# Nanobody variants against ribosomal protein L17

The nanobody covers a mixed surface of 50S ribosomal protein L17: an exposed strand edge, neighbouring helices that present tyrosines and aliphatic side chains, and a scattering of lysines and arginines. Nothing here has been tested at the bench, and both the structures and the effects on binding are a model's predictions.

Target sequence: MRHRKNFYKLKRKRSHRKCLLSNLAYNLIKYKIIRTTLIKAKSLRQYLEPILTKSKINTINNIRLVLKYLKNKVIINYLFNKIGPIIKKRNGGYLRIIKTNNRIGDNSKMALIMFVDKIL

Starting nanobody: EVQLVESGGGLVQAGGSLRLSCAASGFTFSSNFMGWYRQAPGKQRVVVASITSDGFTYYSNSVKGRFTISRDNAKNTVYLQMNSLKPEDTAVYYCAKNSVFDAEHDGPLFDYWGQGTQVTVSS

Predicted complex (target, then binder):
Amino acid sequence: MRHRKNFYKLKRKRSHRKCLLSNLAYNLIKYKIIRTTLIKAKSLRQYLEPILTKSKINTINNIRLVLKYLKNKVIINYLFNKIGPIIKKRNGGYLRIIKTNNRIGDNSKMALIMFVDKIL
Amino acid sequence: EVQLVESGGGLVQAGGSLRLSCAASGFTFSSNFMGWYRQAPGKQRVVVASITSDGFTYYSNSVKGRFTISRDNAKNTVYLQMNSLKPEDTAVYYCAKNSVFDAEHDGPLFDYWGQGTQVTVSS
Repeated sequence: MRHRKNFYKLKRKRSHRKCLLSNLAYNLIKYKIIRTTLIKAKSLRQYLEPILTKSKINTINNIRLVLKYLKNKVIINYLFNKIGPIIKKRNGGYLRIIKTNNRIGDNSKMALIMFVDKIL
Repeated sequence: EVQLVESGGGLVQAGGSLRLSCAASGFTFSSNFMGWYRQAPGKQRVVVASITSDGFTYYSNSVKGRFTISRDNAKNTVYLQMNSLKPEDTAVYYCAKNSVFDAEHDGPLFDYWGQGTQVTVSS
């Protein structure tokens, strides 16, 4: 019973999660530091870290793979040409999460997520 | 100390244009996100536009297609070109800086703003 219900919610949650994570990734790449819930920040790190690894090597194959996740050619071009070279020496651990004060309305745990290397 | 000094406000007829300027000092301008927000009488301040250090822009739906934000890092200046002005654009416009995007509110968090410049659009 719970497994069948989880499967249906996982499909809808998985589709919603991918859309949510793609948007969070877009904003993180664009703004370099974003504020969100701690759960979303951790999920974003898991989602984006492999994409960042691919961004270090600017090839057509890597761009094609990343396009499946980010869907925005402008931000992908920025990722491969600006961010990738800056993080190239790193092997994972590209993003840092800092816990902040809880949100007042619903007491959600909040966090900042940012690149470890300064992106100018 | 951080200073943001707005200029270019005034009285204009509906359909007209204004260009706001903001001179910035007291911080590393080229590494900060800049923006404009406005406050109409009796209303909350709302973000109008922002621009990242790399030139990515954001516009509120109410001004998208009519306003253009830009920056000149060599002059430490941010601009807001306002075209096709409407009476509902009447407000005090504030230049602002920030360091963080708030993904829960889909907008920048400004941490400093100037004294503002009045824009009045007559019908």

Residues are numbered sequentially along each chain, not by an antibody scheme. At the start, the binder's CDR2 lies against target Lys30, Tyr31 and Tyr78, while CDR3 runs along the strand around target Arg35. Each variant is built on and compared with the baseline, meaning the highest-ranked design so far.

## The charged edge of the CDR3 contact

Variant 1 combines F56Y and E104H and is expected to be a weaker binder than the start. In the baseline, binder Phe56 rests on target Lys30, Ile75 and Tyr78, while binder Glu104 hydrogen-bonds to target Thr36 and forms salt bridges with Lys40 and Arg103. The variant has no reliably modelled position on the target. Losing the negative charge may matter, but the two edits cannot be separated here.

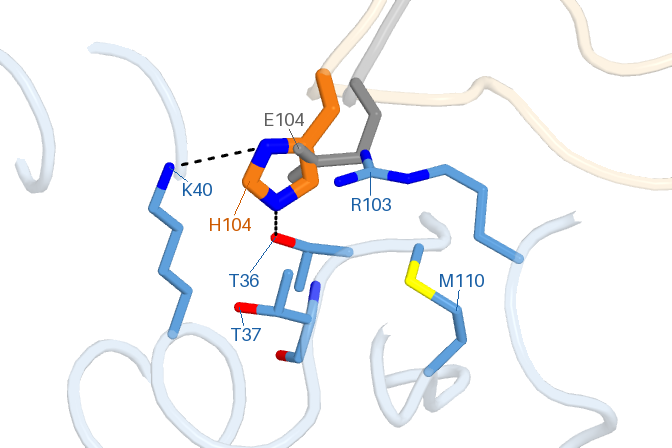
E104H, with the old side chain in gray, the new one in orange, and target Thr36, Thr37, Lys40, Arg103 and Met110 in blue. Dashes in these pictures mark polar contacts in a single prediction; a bond that most other predictions lack is treated as absent in the text.

Variant 2 makes E104Q alone, and the predicted effect is negative. Glutamine is about the size of glutamate and can still hydrogen-bond, but it cannot form salt bridges with target Lys40 and Arg103. Although its own contacts are uncertain, so conservative a swap suggests that the charge is what counts.

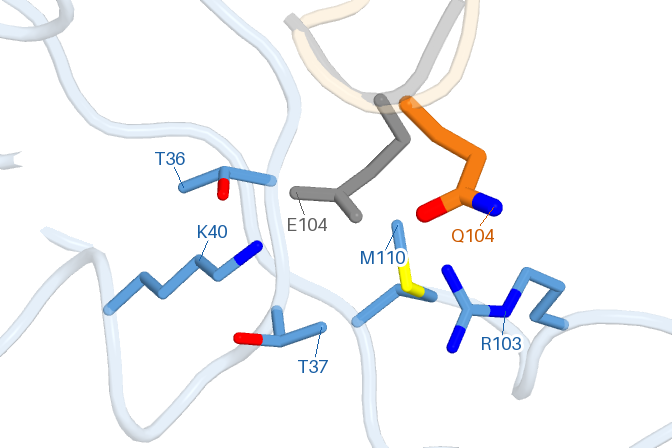
E104Q beside target Thr36, Lys40 and Arg103.

## Around target Tyr31 and the adjoining strand

Variant 3, F33D in CDR1, is predicted to strengthen binding greatly. Binder Phe33 lies against target Tyr31, whereas Asp33 only grazes it, so the contacts do not explain the gain. A smaller side chain may relieve crowding, or an acid may suit this lysine-rich surface. F33D is carried forward in the new baseline.

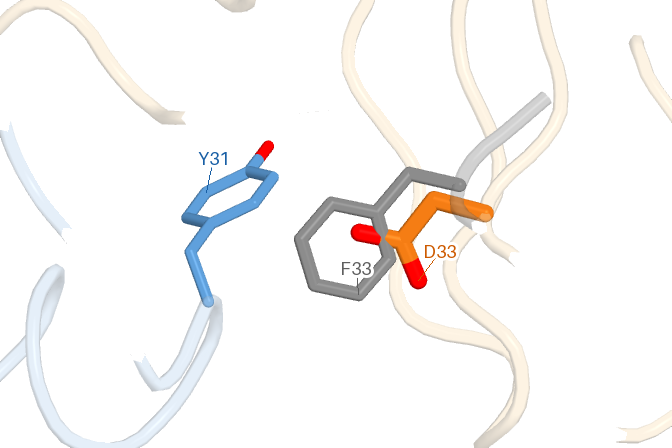
F33D next to target Tyr31.

With F56I and F101Y, variant 4 comes out far behind in the prediction. Binder Phe101 sits against target Asn27, Tyr31 and Ile34, and its backbone hydrogen-bonds to those of target Ile33 and Arg35. The edits add a hydroxyl to this ring and remove the ring at binder position 56. No dependable complex emerges, and either change could be responsible.

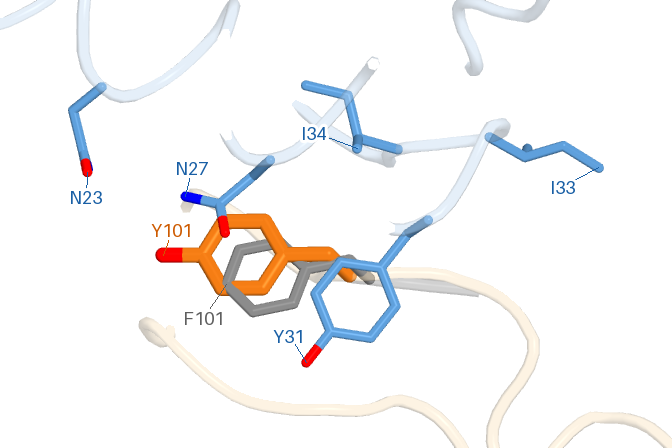
F101Y among target Asn23, Asn27, Tyr31, Ile33 and Ile34.

Variant 5 carries S50I and is expected to be a much weaker binder. The binder's small Ser50 only just reaches target Tyr31, and with isoleucine there the nanobody cannot be placed with confidence. A plausible reading is that a branched, nonpolar side chain has no room beside the tyrosine. A light contact does not necessarily mark space to fill.

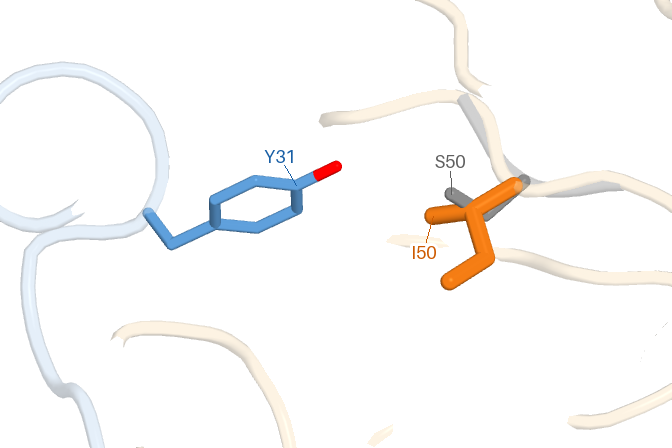
S50I near target Tyr31, with the variant laid onto the baseline's pose.

For variant 6, F101V, the predicted effect is strongly negative. Valine is hydrophobic but probably too short to span target Asn27, Tyr31 and Ile34 as the phenyl ring does. The new contacts are unresolved, but this single edit suggests that binder position 101 needs more than nonpolar character.

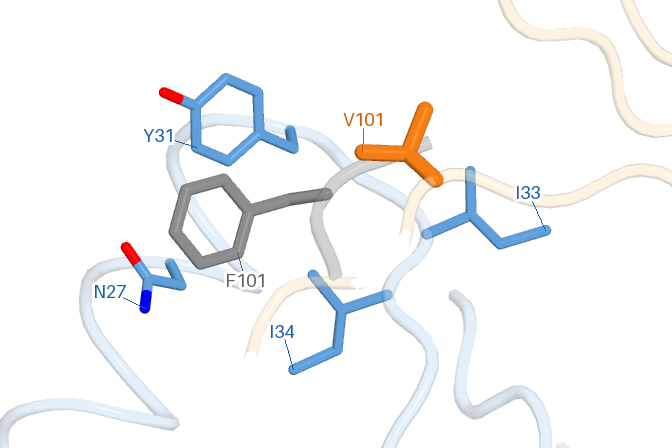
F101V with target Asn27, Tyr31, Ile33 and Ile34.

Variant 7 pairs S50F with F101L and is predicted to weaken binding sharply. One edit puts a large ring where serine skims target Tyr31, and the other takes away a ring that leans on the same tyrosine. The binding geometry becomes uncertain. Both edits echo the preceding single changes, though their shares of the loss are unknown.

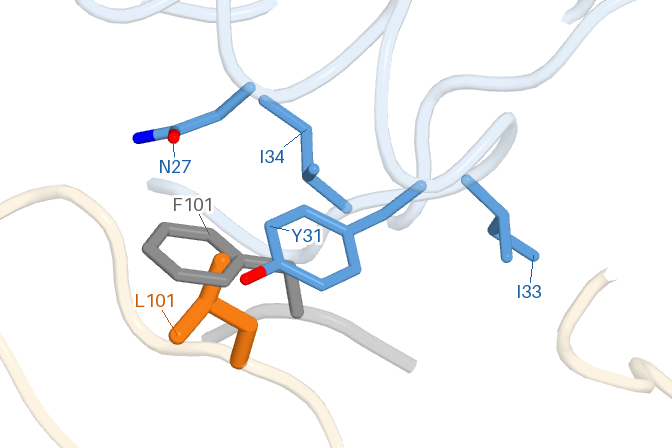
F101L facing target Asn27, Tyr31, Ile33 and Ile34.

V100W and D102Q together put variant 8 far behind in the prediction. In the baseline, binder Val100 nestles against target Ile33 and Ile34, and binder Asp102 forms a salt bridge with target Arg35. Tryptophan may be too bulky for this stretch of strand, and glutamine gives up the charge pairing. Without a trustworthy structure, neither explanation can be preferred.

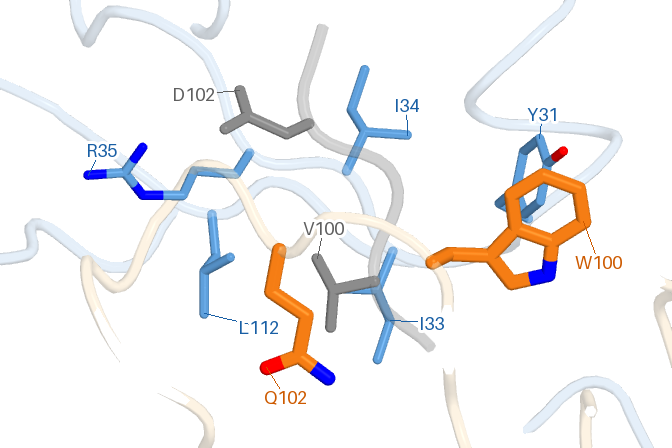
V100W and D102Q overlaid on the baseline's pose, near target Tyr31, Ile33, Ile34, Arg35 and Leu112.

Variant 9, with S31G and F101Y, is expected to be a weaker binder. Binder position 31 makes no lasting target contact as either serine or glycine. Binder Tyr101 keeps the ring contacts with target Asn27, Tyr31 and Ile34 and the backbone bond to Arg35, but loses the one to Ile33. The hydroxyl may nudge the loop off the strand, although added flexibility in CDR1 could also contribute.

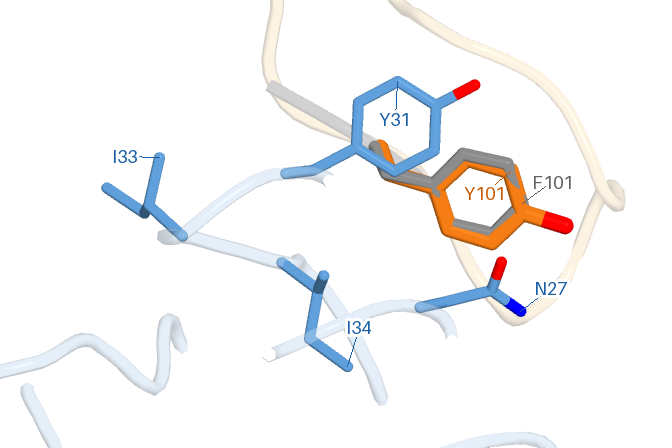
F101Y against target Asn27, Tyr31, Ile33 and Ile34.

Variant 10 combines V100W with E104L, and the predicted effect is strongly negative. Binder Glu104 touches target Thr36 and Thr37, hydrogen-bonds to the former and pairs with Lys40 and Arg103. Leucine can supply none of those polar interactions, while tryptophan again adds bulk by target Ile33 and Ile34. The variant's placement is unreliable, so both explanations remain inferences.

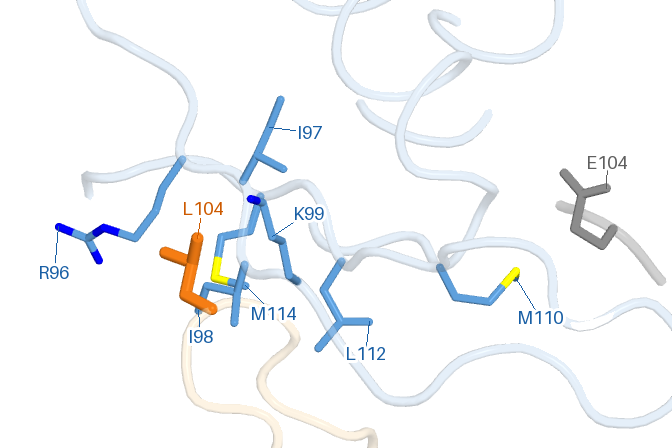
E104L, with the variant laid onto the baseline's pose and target Arg96, Ile98, Lys99, Met110 and Leu112 among the residues drawn.

Variant 11 introduces F101W and H105N and comes out ahead in the prediction. Binder Trp101 keeps the packing against target Asn27, Tyr31 and Ile34 and the backbone bonds to Ile33 and Arg35. Binder position 105 has no steady partner before or after, and Glu104 loses its contact with target Thr37. The larger ring may cover the same patch more fully, but its effect is not isolated from that of H105N. Both edits join the baseline.

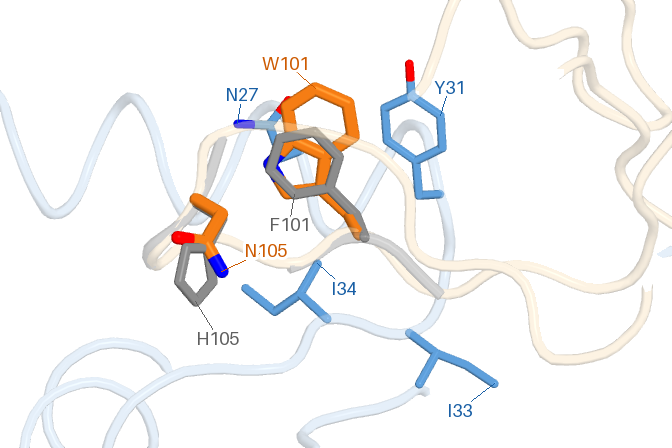
F101W and H105N, shown with target Asn27, Tyr31, Ile33 and Ile34.

In variant 12, D33I and Y58L are predicted to weaken binding greatly. Binder Asp33 and Tyr58 each only brush target Tyr31, and the variant has no well-defined pose, so contacts say little. The result fits the idea that position 33 prefers a small acid to a hydrophobic group, but the loss of Tyr58 may matter too.

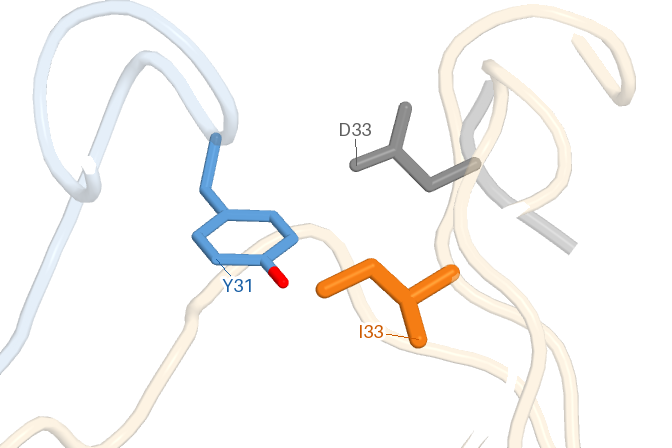
D33I beside target Tyr31.

Variant 13, carrying W101Y and D111K, is expected to be a much weaker binder. Binder Tyr101 retains the packing partners and backbone bonds of tryptophan, and position 111 has no persistent target contact in either form, which leaves the loss unexplained by contacts. The smaller, more polar ring may fit less well, or the new lysine may disturb CDR3 or be repelled by the basic target.

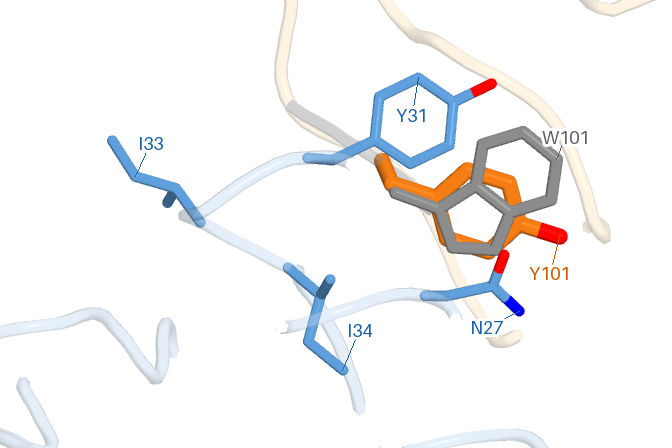
W101Y among target Asn27, Tyr31, Ile33 and Ile34.

## The helical patch under CDR2 and the strand under CDR3

Variant 14 makes the single edit F56M and falls far behind in the prediction. Binder Met56 reaches target Lys30, Ile75 and Tyr78 just as phenylalanine does, and binder Thr57 even gains a backbone hydrogen bond to Lys30. The contacts therefore do not account for the drop. A flat, rigid ring probably fits this helical patch better than a flexible chain touching the same residues.

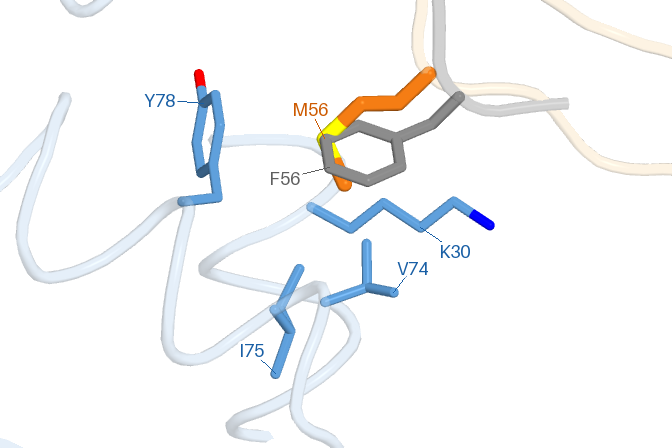
F56M against target Lys30, Val74, Ile75 and Tyr78.

The predicted effect of D54F with F56Y, variant 15, is strongly negative. In the baseline, binder Asp54 forms salt bridges with target Lys32 and Lys82, and both touches and hydrogen-bonds to Tyr78. Phenylalanine replaces that acid with bulk, while binder Tyr56 adds a hydroxyl at a largely nonpolar contact. Crowding in CDR2 is plausible, but the modelled complex is too uncertain to show it.

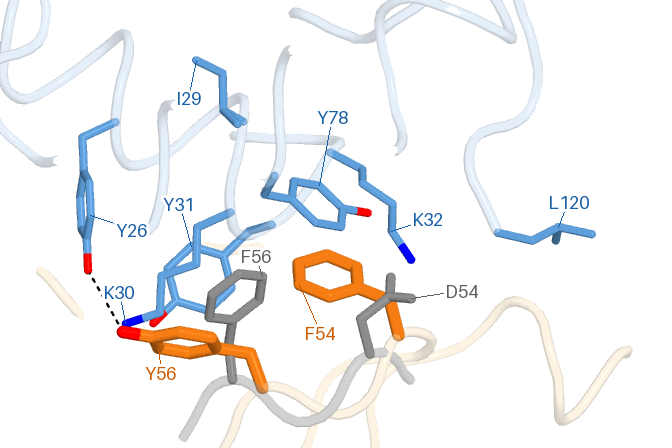
D54F and F56Y near target Tyr26, Lys30, Tyr31, Lys32 and Tyr78.

Variant 16, W101H, is predicted to weaken binding substantially. Binder His101 keeps the backbone bonds to target Ile33 and Arg35 and still meets Asn27 and Tyr31, but no longer reaches Ile34. This suggests that a small, polar ring is not enough and that covering the isoleucine is part of the position's role.

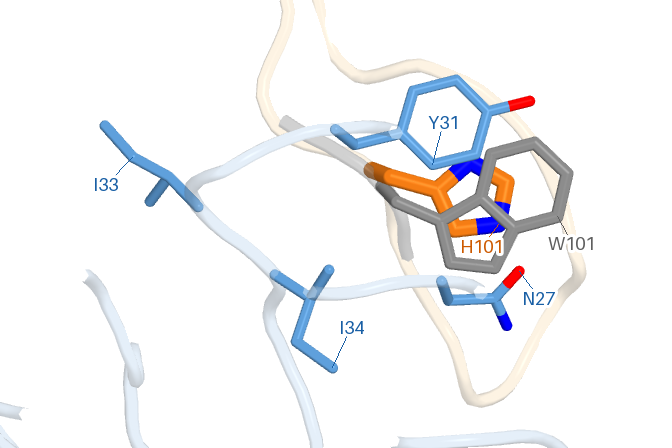
W101H with target Asn27, Tyr31, Ile33 and Ile34.

Variant 17 combines D54G and G107V and is expected to be a stronger binder. Binder Gly54 gives up the aspartate's salt bridges and hydrogen bond, keeping only slight contact with target Lys32 and Tyr78. Binder position 107 has no stable target contact before or after. Elsewhere, binder Ser50 gains a hydrogen bond to target Tyr31, binder Ser99 settles against the same tyrosine, and binder Phe56 extends to target Val74. The nanobody may seat more closely, though neither edit can be credited alone. Both enter the baseline.

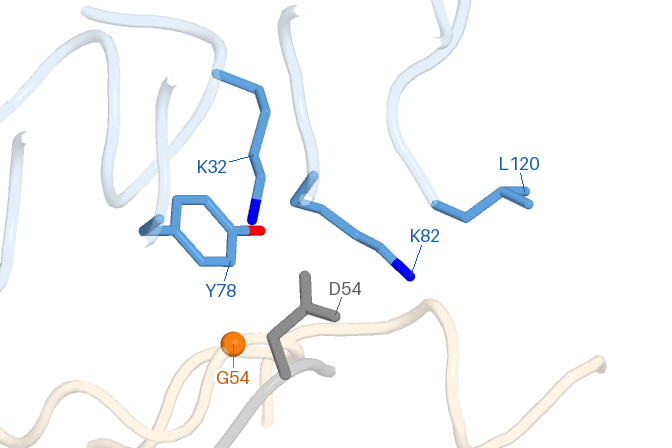
D54G beside target Lys32, Tyr78, Lys82 and Leu120.

With W101P, variant 18 comes out far behind in the prediction. Proline removes the broad ring that covers target Asn27, Tyr31 and Ile34. It also lacks a backbone NH and restricts the chain's shape, which probably disrupts pairing with target Ile33 and Arg35. No reliable pose is available to confirm this.

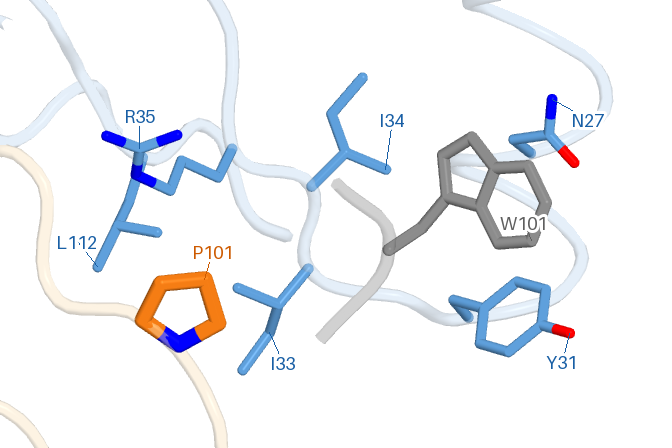
W101P superimposed on the baseline's pose, with target Asn27, Tyr31, Ile33, Ile34 and Arg35.

## The interface as a whole

The best design overall is variant 17, which carries F33D, D54G, F101W, H105N and G107V. It is expected to be a much stronger binder than the start, and its interface is modelled with confidence.

Final nanobody: EVQLVESGGGLVQAGGSLRLSCAASGFTFSSNDMGWYRQAPGKQRVVVASITSGGFTYYSNSVKGRFTISRDNAKNTVYLQMNSLKPEDTAVYYCAKNSVWDAENDVPLFDYWGQGTQVTVSS

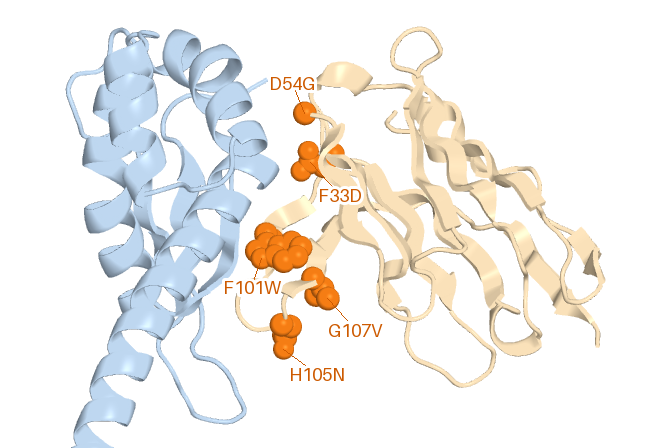
The final complex, with the target in pale blue, the binder in pale orange and the side chains that differ from the start as orange spheres.

The predictions favor a binder with two aromatic anchors and a well-placed acid. Binder position 101 suits a large, mostly nonpolar ring, tryptophan in the best design, covering target Asn27, Tyr31 and Ile34 while the CDR3 backbone pairs with the strand. Position 56 suits phenylalanine against target Lys30, Val74, Ile75 and Tyr78. Position 104 suits glutamate, which engages target Thr36, Lys40 and Arg103.

Around these anchors, the predictions favor compact binder residues: Asp33 and Ser50 beside target Tyr31 and, on the evidence of paired edits only, Gly54 in CDR2 and Val100 on the strand. Not every salt bridge appears necessary, since the best design does without those of Asp54. The changes to avoid are neutralizing Glu104, replacing Phe56, adding bulk at position 50, returning a large hydrophobic group to position 33, and putting an aliphatic residue, a more polar ring or proline at position 101.